Nanobody design against YtxJ

The target is the bacillithiol system redox-active protein YtxJ from Acidobacteriota, possibly a single domain of it. The site spans the edge of a beta sheet near its N terminus and the helices on either side, and mixes hydrophobic and charged side chains. Every structure and binding outcome described here comes from computation, with nothing measured.

Target sequence: MPAEFKYLDTIEDFEELLEVSDERPVTVYKHSSTCGISAHLMEEMMAVDGKVNVVVVQRSRELSDHIARRSGIRHQSPQAFVFSGRKVRYQASHYAIDPSEINKNLKK

Starting nanobody: EVQLQESGGGLVQAGGSLRLSCAASGSIPSNSLMGWYRQAPGKQREVVAVIDSGGNAAYVDSVKGRFTISRDNAKNTVYLQMNSLKPEDTAVYYCNVMQSFRGGGSEWGKGTLVTVSS

The predicted pose of the binder on its target:
Amino acid sequence: MPAEFKYLDTIEDFEELLEVSDERPVTVYKHSSTCGISAHLMEEMMAVDGKVNVVVVQRSRELSDHIARRSGIRHQSPQAFVFSGRKVRYQASHYAIDPSEINKNLKK
Amino acid sequence: EVQLQESGGGLVQAGGSLRLSCAASGSIPSNSLMGWYRQAPGKQREVVAVIDSGGNAAYVDSVKGRFTISRDNAKNTVYLQMNSLKPEDTAVYYCNVMQSFRGGGSEWGKGTLVTVSS
């Protein structure tokens, strides 16, 4: 399934997405428009199956901070997560982000 | 509501060039990602290129080095310069303003047909 990018704007949006994660894994990607590797990682994320829920850090800092608190994982950008059952199944940052690993974790 | 109008498609021989344009109007969120998708006959719509408000662009591998996405933030317009066109680029091209998770409906235009003859 080809990648389709969607915004996550608010904490409420993210909490609803976590509810969806009870039924199927969901991908969250923190994007930084000012990070030097942003174009490269945005291209990598095109290989992720299905919806990629994008947080633009410069737009949604409160949401970005909430994800760190909710996940227990320090904020970084770029940063990718797969959530399932409201818990982190996969997390990576910067060049460690790997779309094939994301896709494996979406299939479980 | 966002309204999208694609233009610039047509029939071109392999090796040729086309420039697609998409004007978006209505309530467009600041920092929106804009992009181009395409749908070939019998295939699913696939992402071709996306660009953020800061000008960072990303491309699917099959078009890298041949296509260039750009945007004019003042006009809410996104462009796709397509060079060195190949028959496999034949598709209906759609522009898109990335909708929020909770946003109303898809932000798809009618599309513009690009046919590349061999």

Numbering is sequential along each chain and follows no antibody scheme. In the starting model, the nanobody's CDR3 pairs with the target's backbone at Y7, while CDR2 lies against target M42, E43 and M46. Each mutant is made from the best design so far and compared with it.

The first mutant combines S30D in CDR1 with D52A in CDR2. Binder S30 grazes target R59, while D52 hydrogen-bonds to target H31 and rests against S33. The pair is predicted to be harmless, but is not kept. A52 has no stable partner, and the binder's framework picks up contacts with target P2 and A3, which may offset the lost bond.

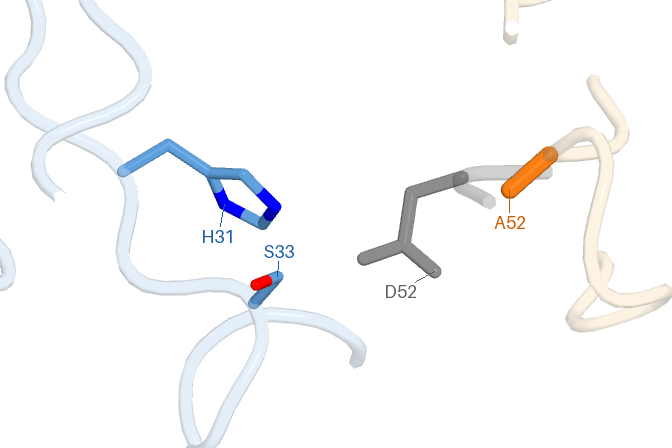
D52A beside target H31 and S33, with the old side chain in gray, the new one in orange and target residues in blue. Each close-up shows one of several predicted models, with close polar atoms joined by dashes; some don't hold up in repeat predictions, and the text doesn't count them.

Next come Y59L in CDR2 and R102S in CDR3. The backbone of binder Y59 hydrogen-bonds to target E43, and R102 forms salt bridges with target E12, D13 and E16. Computed binding stays about level. L59 only brushes the target, and S102 makes a hydrogen bond to target D13. The salt bridges may be worth less than they look, as is common where water competes for charges.

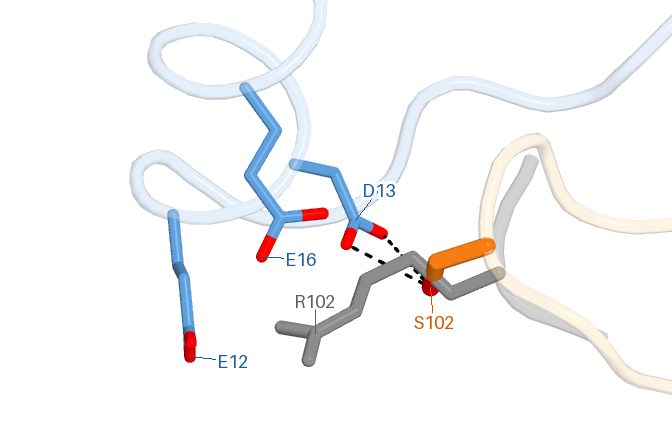
R102S with target E12, D13 and E16.

N31D changes a CDR1 residue that lightly touches target R59, and Y59P accompanies it at the position bonded to target E43. Predicted binding is essentially unchanged. The nanobody shifts, with D31 settling against target R59 and CDR2 losing its hydrogen bonds to target H31 and S33. Gains and losses may cancel.

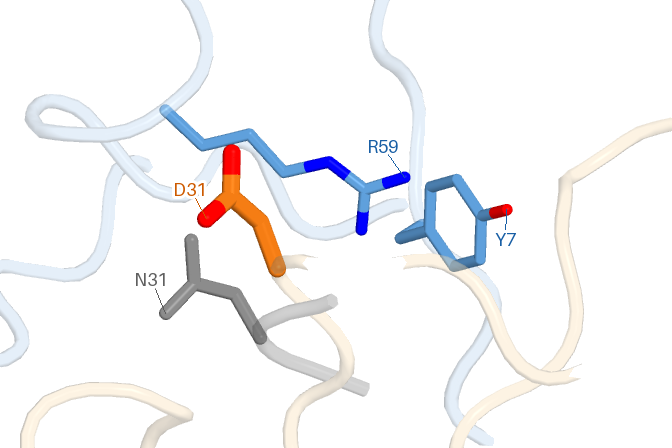
N31D with target Y7 and R59.

S100V replaces a CDR3 serine in slight contact with target Y7. It is predicted to be harmless, with no gain to keep. V100 leans on target D9, a poor partner for a hydrophobic group, while binder M98 loses contact with target K6 and V54.

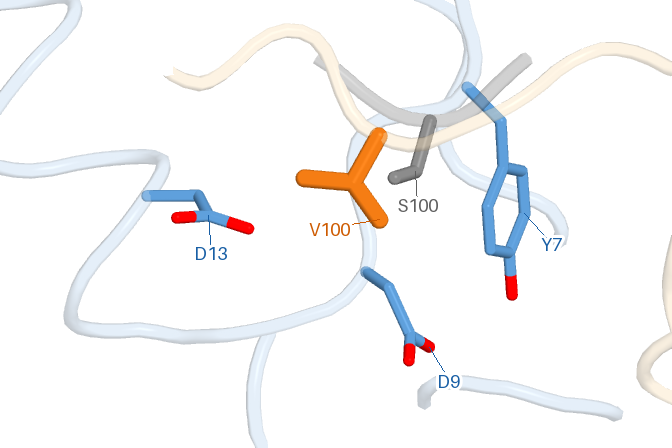
S100V with target Y7, D9 and D13.

N31Q is paired with M98E. Binder N31 skims target R59, whereas M98, in CDR3, lies against target F5, K6, Y7 and V54. Computed binding goes down sharply, and the model cannot place the nanobody reliably. M98E is the likelier cause, since it puts a charge on a largely hydrophobic patch, though it is not tested alone.

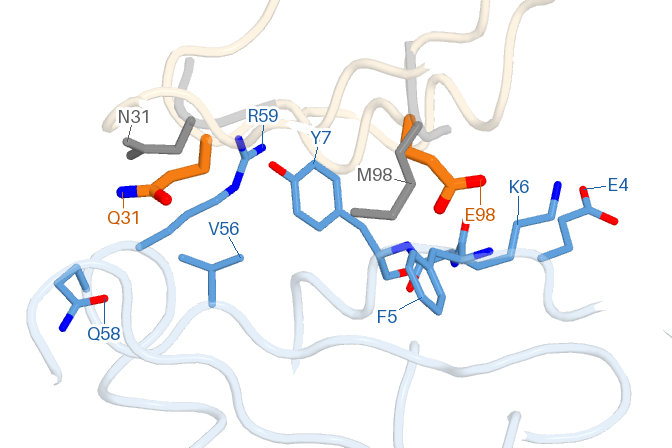
M98E and N31Q, laid onto the earlier design's pose, with target E4, F5, K6, Y7, V56, Q58 and R59.

S32A removes the hydroxyl from a CDR1 residue with no lasting target contact. Computed binding holds steady. The alanine finds no partner either, so the interface probably has little to gain or lose.

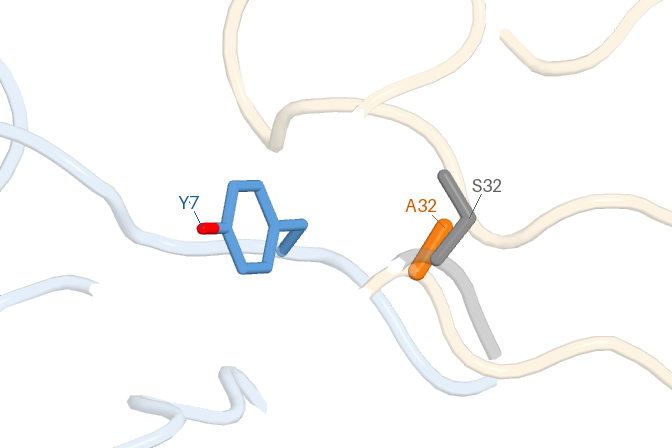
S32A near target Y7.

Q99E and S100D add two acids to CDR3. Binder Q99 pairs backbone to backbone with target Y7, which S100 just touches. Together they are predicted to strengthen binding, and this becomes the best design so far. E99 preserves the backbone pairing and adds a salt bridge to target K6, and framework Y37 gains a hydrogen bond to the backbone of target F5. D100 sits near the like charge of target D13, so E99 is the more plausible source of the gain, although the two are not separated.

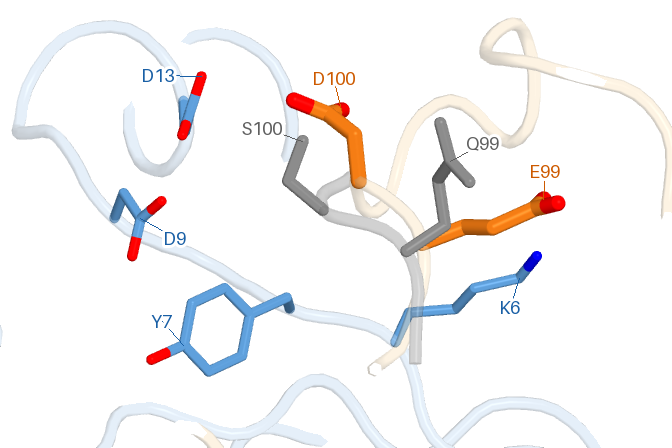
Q99E and S100D with target K6, Y7, D9 and D13.

The next mutant carries A58S and F101L. Binder A58, in CDR2, rests on target M42 and E43. F101, in CDR3, bonds through its backbone to target Y7 and sets its ring against L8, D13, E16 and L17. The pair is predicted to weaken binding greatly. S58 keeps its neighbours and adds a hydrogen bond to the backbone of target A39, while L101 no longer reaches target E16. Leucine may fill this space less well than a flat ring.

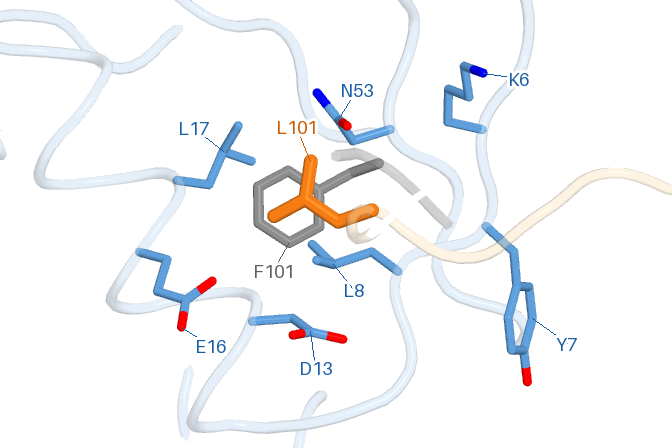
F101L with target K6, Y7, L8, D13, E16, L17 and N53.

G103S gives a side chain to a CDR3 glycine that grazes target K6. Computed binding hardly moves, and the substitution is not kept. S103 hydrogen-bonds to target K6 and, through its backbone, to K51 as well. Bonds to flexible lysines may bring little net benefit.

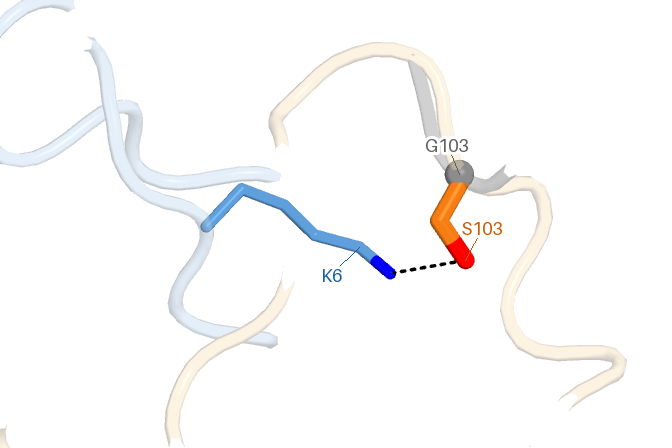
G103S with target K6.

S32F enlarges the CDR1 serine, which in the best design so far hydrogen-bonds to target R59. It is predicted to be harmful. The ring lies against target Y7 and R59, but binder P29, Y37 and Q44 all lose contacts. Since alanine was tolerated earlier, the trouble is probably bulk that disturbs how the nanobody sits.

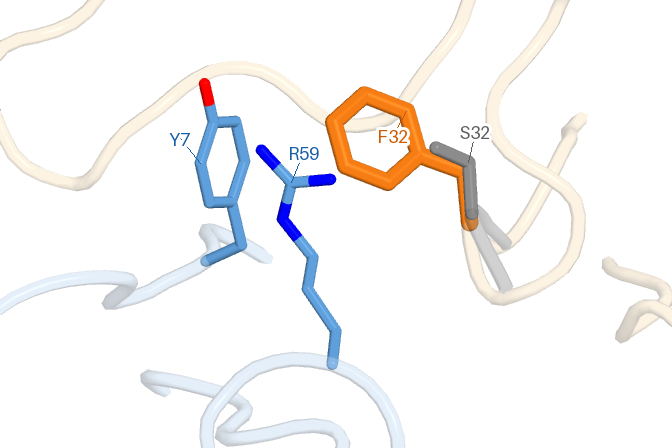
S32F with target Y7 and R59.

S30Y and L33Y put two tyrosines into CDR1. Binder S30 is at the fringe near target R59, and L33 touches target V56. Computed binding falls steeply, leaving no dependable bound structure. Position 33 faces mostly hydrophobic surface where a hydroxyl could be hard to accommodate, but either substitution may be responsible.

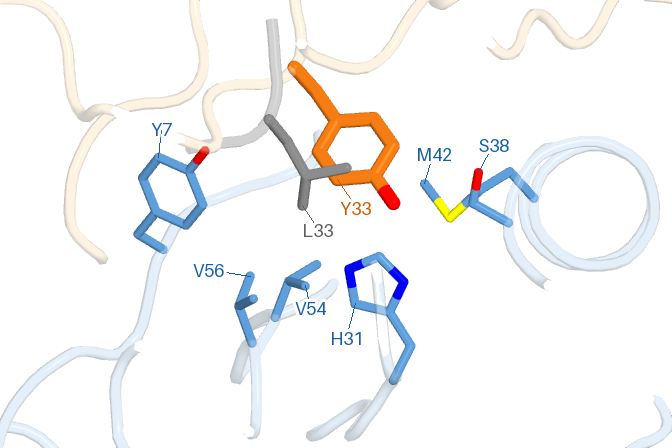
L33Y with target Y7, H31, S38, M42, V54 and V56.

S53Y alters a CDR2 serine that brushes target S33. Computed binding goes down. The tyrosine makes no stable contact, binder Y37 loses its bond to target F5, and binder E99 comes close to the like-charged target E4. The large ring may unsettle the fit while offering nothing in return.

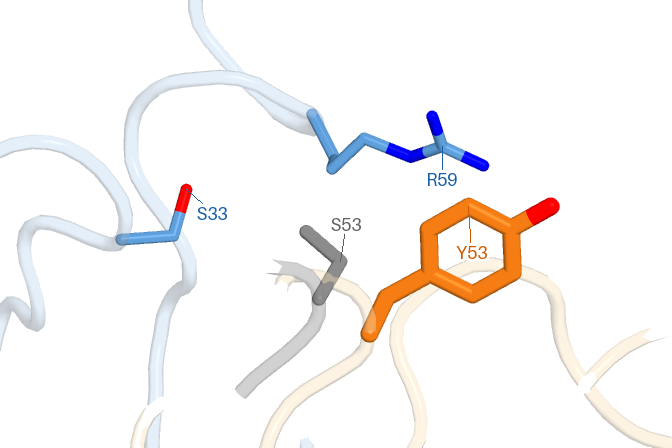
S53Y with target S33 and R59.

Y59F is combined with F101L. Binder Y59 bonds through its backbone to target E43, and F101 covers target L8, D13, E16 and L17. The mutant is predicted to be very harmful. F59 retains the backbone bond, but L101 loses both E16 and L17 of the target. This second large drop with leucine points toward position 101.

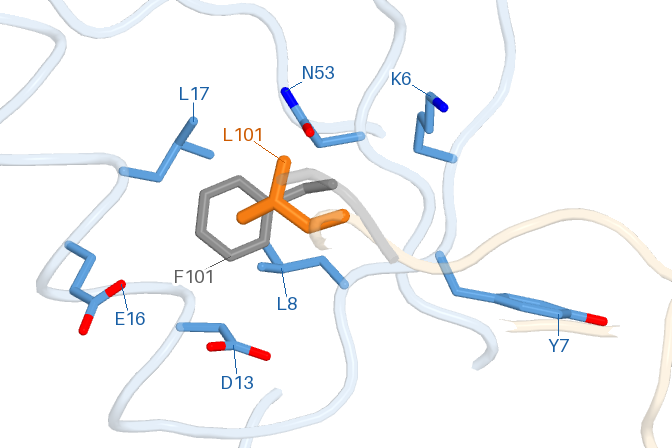
F101L with target K6, Y7, L8, D13, E16, L17 and N53.

D52E lengthens the binder acid that bonds to target H31, and F101Y adds a hydroxyl to the ring lying on target L8 and L17. Predicted binding is far weaker, and no trustworthy pose emerges. The longer acid may crowd its site, or the hydroxyl may be buried without a partner; this mutant cannot tell them apart.

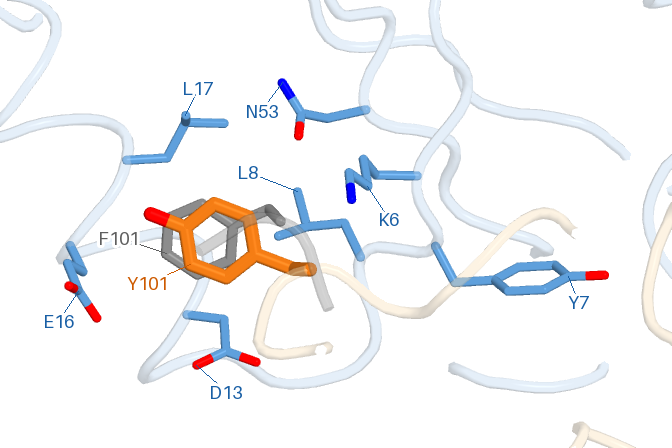
F101Y with target K6, Y7, L8, D13, E16, L17 and N53.

L33F, on its own, replaces the CDR1 leucine that touches target V56. It is predicted to strengthen binding and is carried forward. F33 reaches target F5, H31, M42 and V54, and binder P29 and D100 now rest on target Y7. The ring appears to fill a hydrophobic hollow between sheet and helix, outweighing lost hydrogen bonds from binder S32 and Y37.

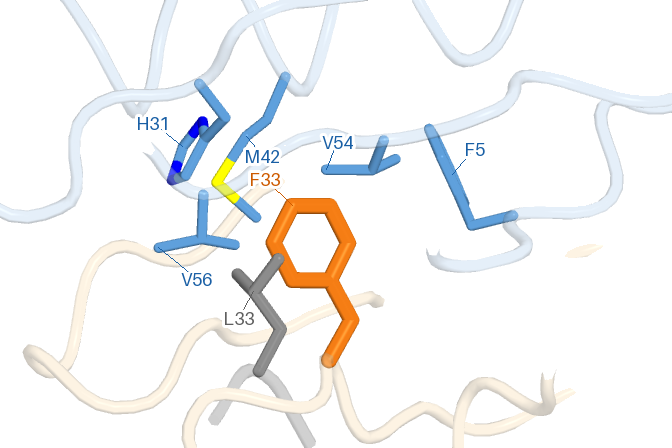
L33F with target F5, H31, M42, V54 and V56.

Y59F and G103S are then tried together. Binder Y59 now only skims target E43 and M46, and the backbone of G103 bonds to target K51. Computed binding goes up, and both substitutions join the best design so far. S103 adds a hydrogen bond to target K6, binder Y37 bonds to the backbone of target A3, and binder V50 meets target M46. F59 remains peripheral. G103S alone was neutral in an earlier background, so the gain cannot be assigned to either substitution.

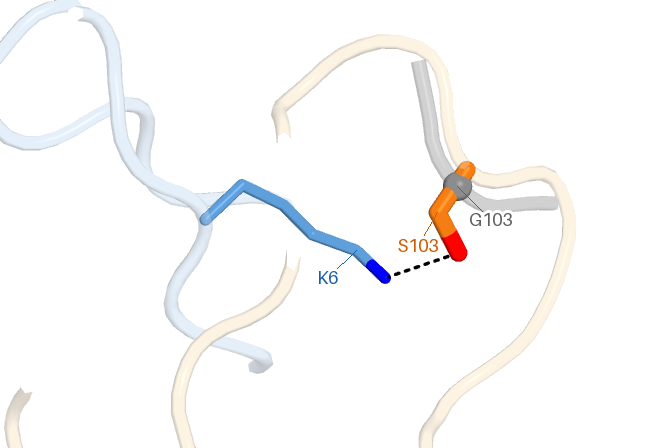
G103S with target K6.

N56K and F59P both change CDR2. Binder N56 hydrogen-bonds to the backbone of target S33 and nestles against S38 and A39, while F59 lightly touches target E43 and M46. The pair is predicted to weaken binding severely. K56 merely grazes target S33 and T34, and P59 has no stable contact. Proline was tolerated at 59 earlier, which suggests the long lysine fits badly where the compact amide sat.

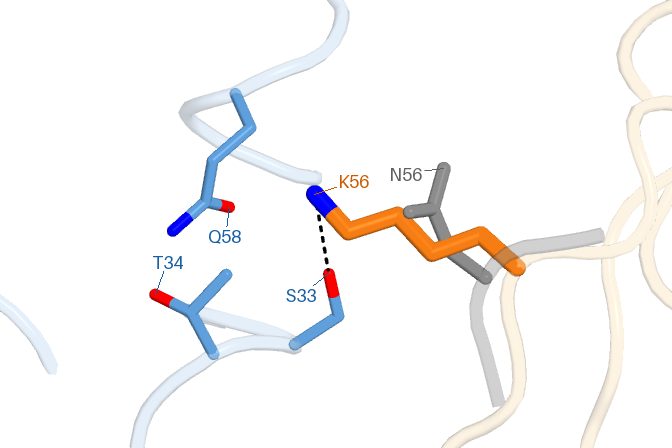
N56K, with the old binder laid onto the new pose, beside target S33, T34 and Q58.

F59N is paired with F101L, changing the binder ring at the fringe of target E43 and M46 and the one over target L8 and L17. Computed binding drops a long way, and the nanobody's placement becomes uncertain. The shared leucine is again the likely culprit, though a polar residue at 59 may contribute.

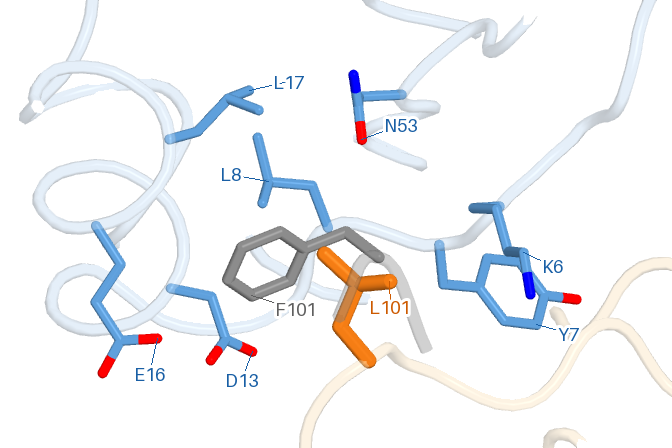
F101L with target K6, Y7, L8, D13, E16, L17 and N53.

F33Y adds a hydroxyl to the binder ring seated among target F5, H31, M42 and V54, and R102K replaces the arginine bridging to target D13 and E16. This mutant is predicted to be strongly harmful. Y33 leaves the hollow for target G36 and I37 and hydrogen-bonds to R59, while K102 bridges only to target D13. Serine was tolerated at 102, so the hydroxyl's need for a polar partner is the more likely explanation.

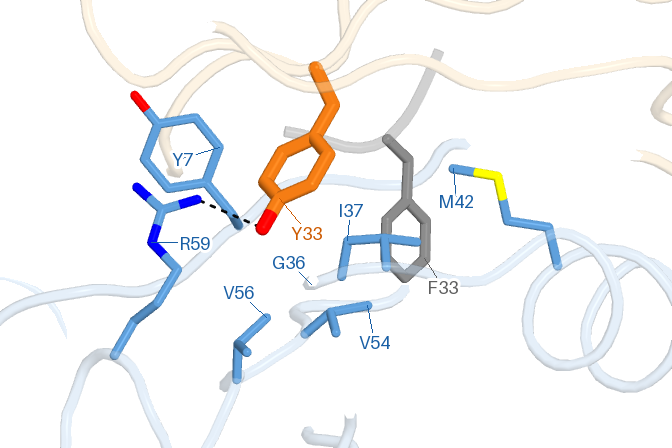
F33Y with target Y7, G36, I37, M42, V54, V56 and R59.

The best design overall carries L33F, Y59F, Q99E, S100D and G103S. It is predicted to bind far better than the starting nanobody, and its interface is modelled with confidence.

Final nanobody: EVQLQESGGGLVQAGGSLRLSCAASGSIPSNSFMGWYRQAPGKQREVVAVIDSGGNAAFVDSVKGRFTISRDNAKNTVYLQMNSLKPEDTAVYYCNVMEDFRSGGSEWGKGTLVTVSS

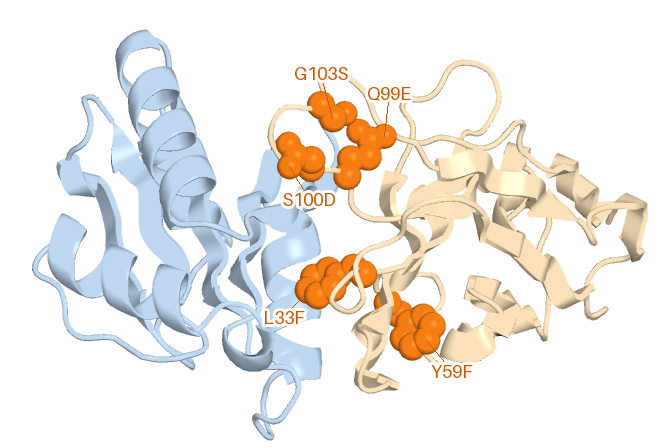
The whole final complex, with the target in pale blue, the binder in pale orange and side chains that differ from the start as orange spheres.

Against this target, the predictions favor a hydrophobic centre with polar contacts around it. Phenylalanine at binder position 33, facing target F5, M42 and V54, is the one gain traced to a single substitution. M98 and F101 also appear to carry the interface, the first on target F5 and Y7 and the second on L8 and L17, although they were only changed alongside other residues.

Around that centre, the favored design pairs the backbones of binder residues 99 and 101 with target Y7, offers target K6 an acid at 99 and a serine at 103, and keeps the compact D52 and N56 near target H31 and S33. Binder positions 59, 100 and 102 are more forgiving. The predictions argue against large rings at binder 32 and 53 and, less directly, against tyrosine at 33, a charge at 98, lysine at 56, and leucine or tyrosine at 101.